# Antibody mutations against a tick thioesterase domain-containing protein

The target is a thioesterase domain-containing protein from Ixodidae.

Target sequence: MERASRFIACVFQNLPYTQSFSHKVKLISWENNRALFELKVEKEHCNLNGVLHGGMASTLVDLYTATATAPAYETDKVFFSTELKMRFLAPAKLGETILLDARVLKAGKTLAYAEMDILDKATRRLLVQGTHTMFLSDKDQPSIEAR

Starting Fv, numbered sequentially along each chain: VH: DVQLQESGPSLVKPSQTLSLTCSVTGDLISSGGWSWIRKFPGNRLEYMGYVYPSGSTDYNPSLKSRISITRDTSKNQYYLDLNSVTTEDTATYYCANEARGYWGQGTLVTVSA VL: DIVLTQSPATLSVTPGNSVSLSCRASQSIDNLLHWYQQKSHESPRLLIKAATERLSGIPSRFSGSGSGTDFTLSINSVETEDFGMYFCQQTESLNFTFGGGTKLEIK

All structures and binding changes here are computed predictions, and none has been checked by measurement.

## CDR-H2 and CDR-L3

Heavy-chain S54→T is predicted to bind far more weakly than the starting design. In CDR-H2, the serine rests against target R103 and hydrogen-bonds to it through the backbone. The mutant cannot be placed reliably, so a lack of room for threonine's extra methyl is only a guess.

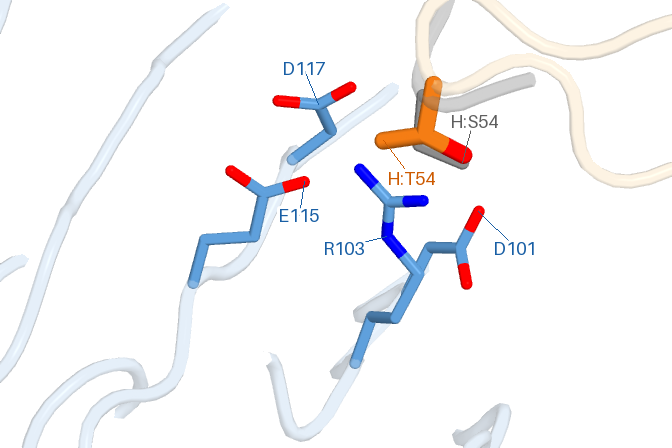
Heavy-chain S54→T near target D101, R103, E115 and D117, with the old side chain gray, the new one orange and target residues blue. Each close-up shows one of several predicted models, with close polar atoms joined by dashes; the text goes by what most predictions agree on, which may be fewer bonds.

With light-chain L94→D, predicted affinity is lower. This CDR-L3 leucine lies against target I28, whereas aspartate only grazes target S29. Trading a hydrophobic contact for an unpaired charge is the likely cost.

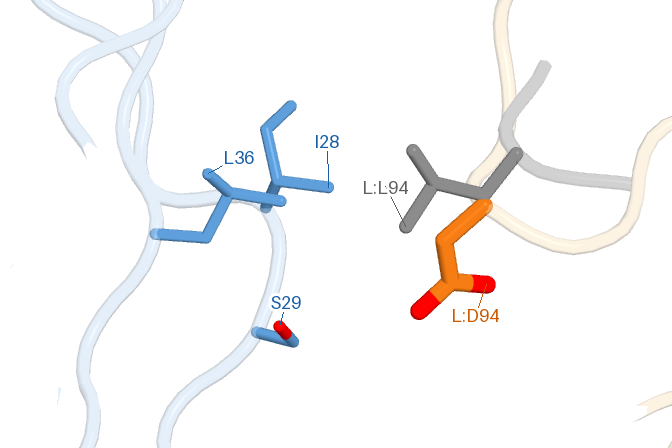
Light-chain L94→D near target I28, S29 and L36.

Light-chain E92→L also scores below the incumbent, still the starting design, in the prediction. The glutamate sits near the like charge of target E38, but makes a salt bridge and a backbone hydrogen bond with target K121. The leucine mutant's pose is uncertain, though losing a polar partner for that lysine plausibly hurts.

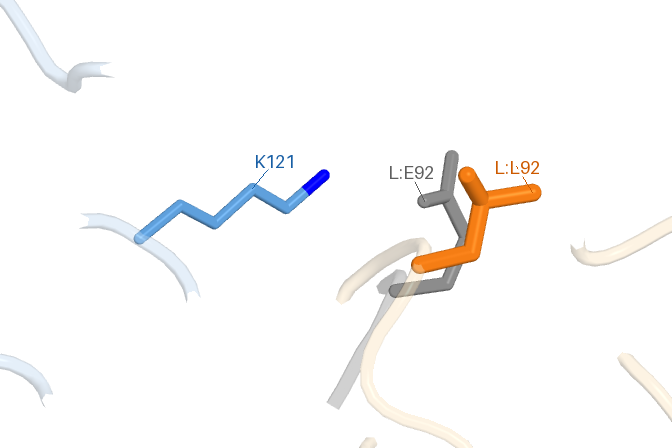
Light-chain E92→L beside target K121.

Heavy-chain Y50→H is predicted to bind more tightly and becomes the incumbent. Both rings lean on target R124 from CDR-H2, and heavy-chain Y52 loses its contact with target R34. These contacts do not explain the gain.

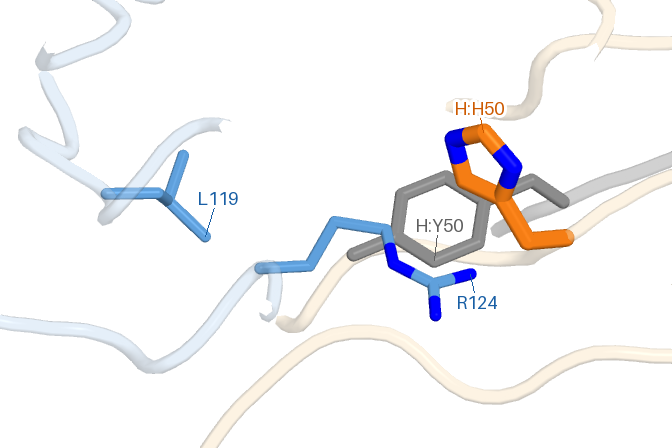
Heavy-chain Y50→H near target L119 and R124.

## The light chain around target K121 and A122

Light-chain L32→Y leaves predicted affinity about the same and is not kept. The CDR-L1 leucine touches target K121, while tyrosine also reaches A122 and hydrogen-bonds to T97 on the target. The new bond may merely repay the cost of taking its partners out of water.

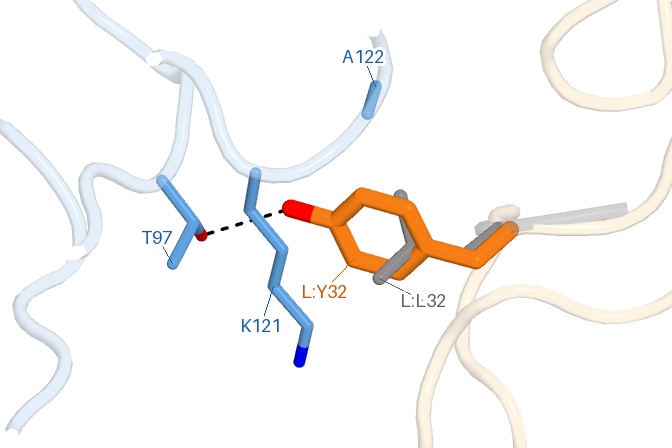
Light-chain L32→Y with target T97, K121 and A122.

For light-chain L32→F/E92→Q, predicted affinity is higher, and both mutations carry forward. Phenylalanine extends leucine's contact with target K121 to T97 and A122. Glutamine replaces the salt bridge to K121 with a hydrogen bond, keeps the backbone bond and removes the negative charge near target E38.

Elsewhere, heavy-chain K64 pairs with target E31, and light-chain F96 leaves target R124. Broader packing and less repulsion could both help, but neither mutation is tested alone.

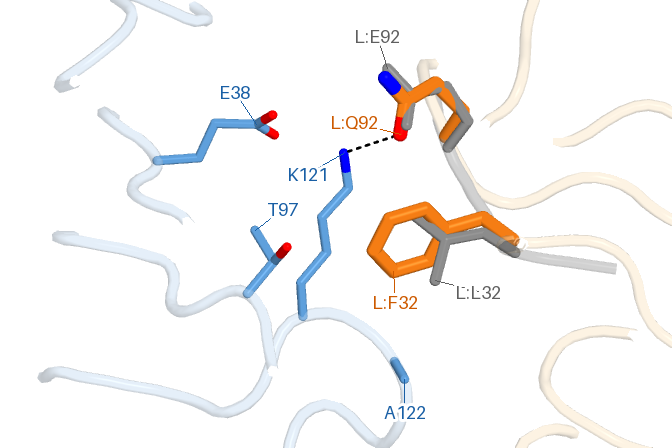
Light-chain L32→F/E92→Q with target E38, T97, K121 and A122.

Light-chain T91→R scores above the incumbent in the prediction and replaces it. In CDR-L3, threonine hardly reaches target K121, whereas arginine hydrogen-bonds to the backbone of target A122. Light-chain L94 gains contacts with target I28 and L36, and light-chain F96 returns to target R124.

These gains apparently outweigh several costs. The arginine sits near the like charge of R124, which loses its bonds to heavy-chain S35 and E98, and the new heavy-chain K64 salt bridge disappears.

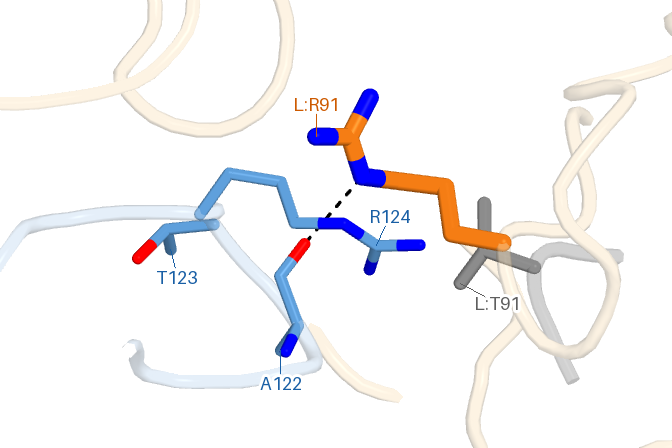
Light-chain T91→R beside target A122, T123 and R124.

Next door, light-chain S93→E is predicted to bind more weakly. Serine brushes target R124, but glutamate finds no lasting partner. Heavy-chain Y52 gains contacts with R124, and the heavy-chain T57 backbone bonds to target R34. However, heavy-chain P53 leaves target L119 and L126, and light-chain L94 leaves target I28. Those hydrophobic losses may explain the drop.

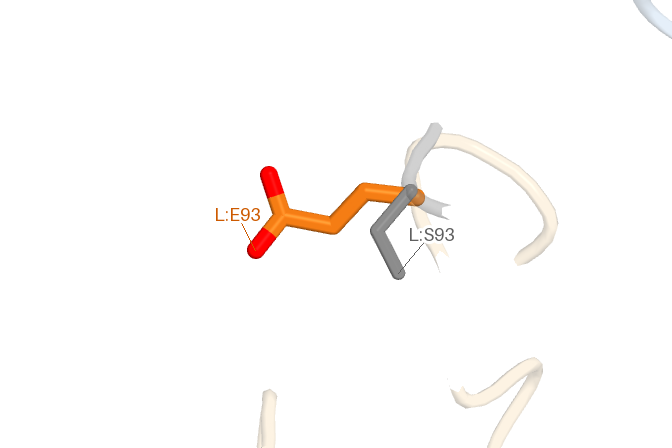
Light-chain S93→E, with no target residue close enough to draw.

## The heavy-chain loops and target residues 123–126

Heavy-chain S56→N/R100→N makes little difference to predicted affinity, so the incumbent stays. At CDR-H2 position 56, asparagine touches target R34 as serine does. In CDR-H3, R100 lies against target T123 and near the like charge of target R125. Its replacement keeps the T123 contact and hydrogen-bonds to both R125 and the T123 backbone. This looks favorable, and the contacts do not show why the pair gains nothing.

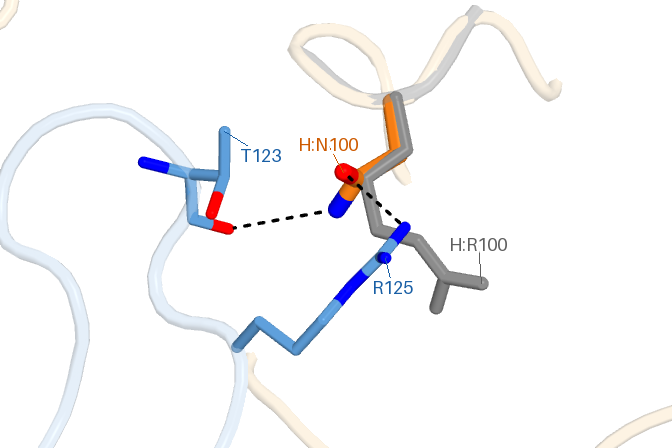
Heavy-chain R100→N beside target T123 and R125.

Predicted affinity is lower for heavy-chain S30→Y/A99→I. In CDR-H1, serine skims target L126, while tyrosine lies against it and hydrogen-bonds to target Q129. In CDR-H3, isoleucine touches target T123 just as alanine does.

Heavy-chain Y52 gains contacts with target R124, but heavy-chain R100 loses target T123 and light-chain F32 loses target T97. The added bulk may displace neighbors, though either mutation could be responsible.

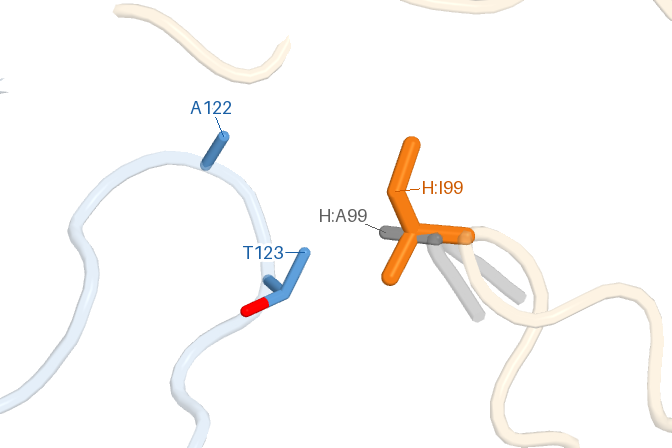
Heavy-chain A99→I near target A122 and T123.

The double reversion, heavy-chain H50→Y/light-chain R91→T, is predicted to bind far more weakly. Tyrosine makes fuller contact with target R124 than histidine now does, but threonine gives up the backbone bond to target A122 and only grazes target K121 and R124. The drop agrees with the separate earlier gains from H50 and R91, and both stay.

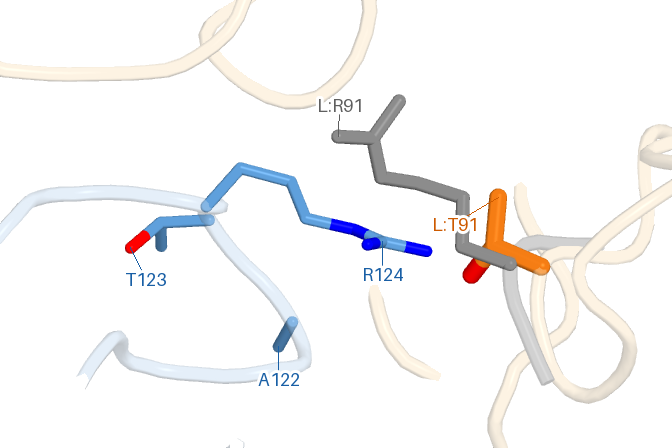
Light-chain R91→T beside target A122, T123 and R124.

Heavy-chain S56→W/R100→D is predicted to bind more tightly and becomes the incumbent. Where serine touches only target R34, tryptophan spreads across target E31, N32 and R34. Aspartate keeps the contact with target T123 and replaces repulsion from target R125 with a salt bridge.

Heavy-chain S31, Y52 and S54 gain contacts with target R125, R124 and D101, respectively. Heavy-chain G33 loses its backbone bond to R124, heavy-chain D58 its salt bridge to R34, and light-chain L94 its contact with target L36. Since two asparagines here change little, the large ring, the opposite charge or both probably supply the gain.

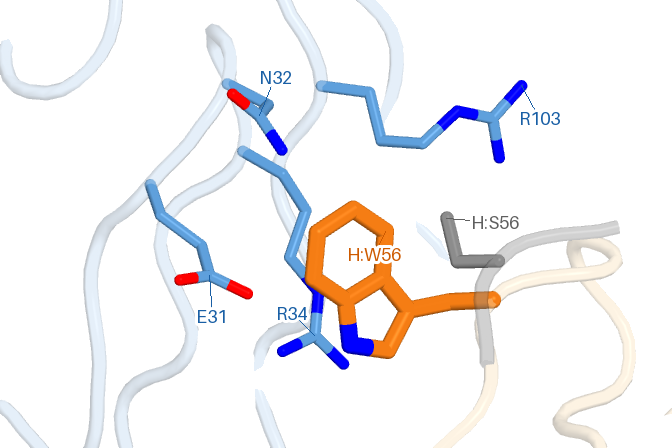
Heavy-chain S56→W with target E31, N32, R34 and R103.

With heavy-chain G32→D/light-chain F32→Y, predicted affinity is much lower. The CDR-H1 glycine only skims target R124 and R125, while aspartate forms a salt bridge with R125. Tyrosine keeps phenylalanine's contacts and adds a hydrogen bond to target T97.

Heavy-chain Y52 and D58 gain bonds to target R124 and R34. However, heavy-chain D27 and S31 lose their side-chain bonds to R125, and heavy-chain S54 loses target D101. Because tyrosine is tolerated in the earlier light-chain mutant, the aspartate is the likelier cause, perhaps by straining the loop or competing for R125. This pair cannot settle that.

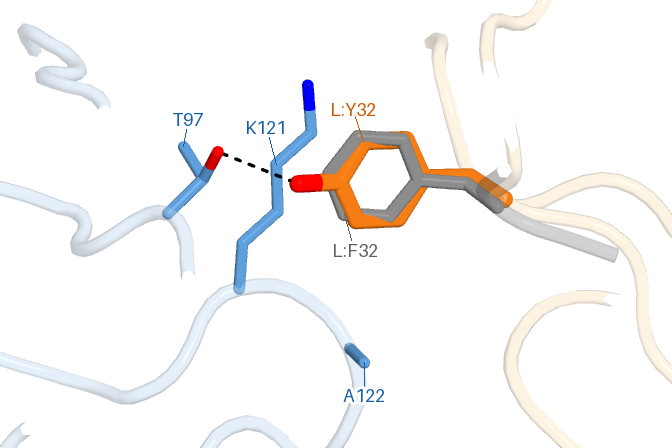
Light-chain F32→Y with target T97, K121 and A122.

Heavy-chain S30→T is predicted to bind about as tightly as the incumbent and is not kept. Both residues make only glancing contact with target L126, so the methyl seems to have little to act on.

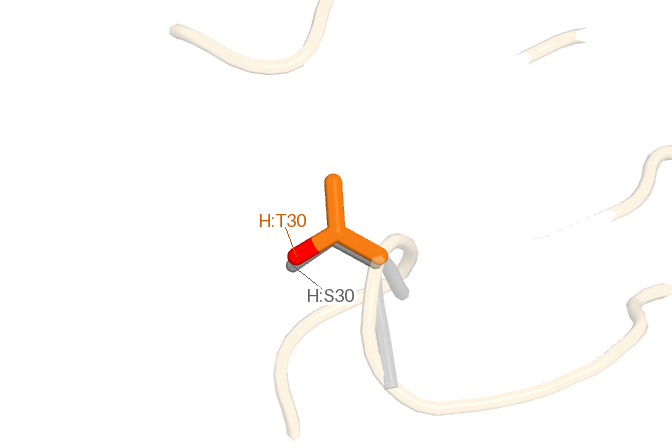
Heavy-chain S30→T, with no target residue close enough to draw.

## The whole interface

The best design carries heavy-chain Y50→H/S56→W/R100→D and light-chain L32→F/T91→R/E92→Q. Its interface is modelled with confidence, and its predicted affinity is far higher than at the start.

Its sequence: VH: DVQLQESGPSLVKPSQTLSLTCSVTGDLISSGGWSWIRKFPGNRLEYMGHVYPSGWTDYNPSLKSRISITRDTSKNQYYLDLNSVTTEDTATYYCANEADGYWGQGTLVTVSA VL: DIVLTQSPATLSVTPGNSVSLSCRASQSIDNFLHWYQQKSHESPRLLIKAATERLSGIPSRFSGSGSGTDFTLSINSVETEDFGMYFCQQRQSLNFTFGGGTKLEIK

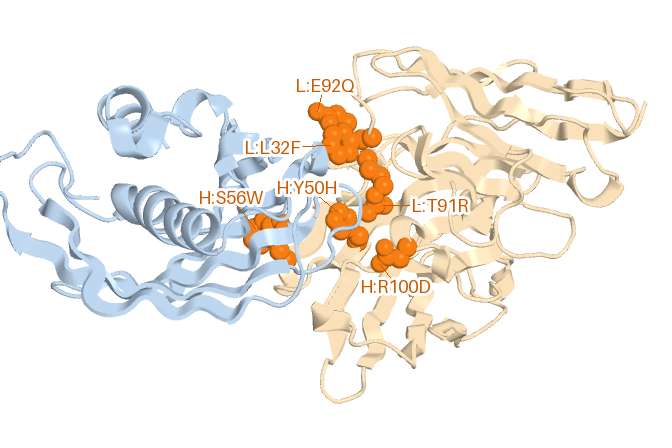
The final complex, with the target pale blue, the binder pale orange and side chains that differ from the start as orange spheres.

The predictions favor a binder that surrounds the target's K121–L126 loop. On the light chain, that means aromatic F32 against target T97, K121 and A122, polar Q92 bonding to K121, and R91 reaching the A122 backbone. On the heavy chain, D27, S31 and D100 give target R125 acidic and hydrogen-bonding partners, and histidine is preferred to tyrosine at 50. The evidence for F32, Q92, D100 and W56 comes from paired mutations.

Over the neighboring target surface, the models favor heavy-chain W56 across target E31, N32 and R34, heavy-chain Y52 and P53 against target L119, and hydrophobic light-chain L94 against target I28.

They disfavor threonine in place of the small heavy-chain S54, leucine at light-chain 92, and acids at light-chain 93 or 94. With less certainty, they also argue against replacing heavy-chain G32 with aspartate or enlarging heavy-chain 30 and 99 together.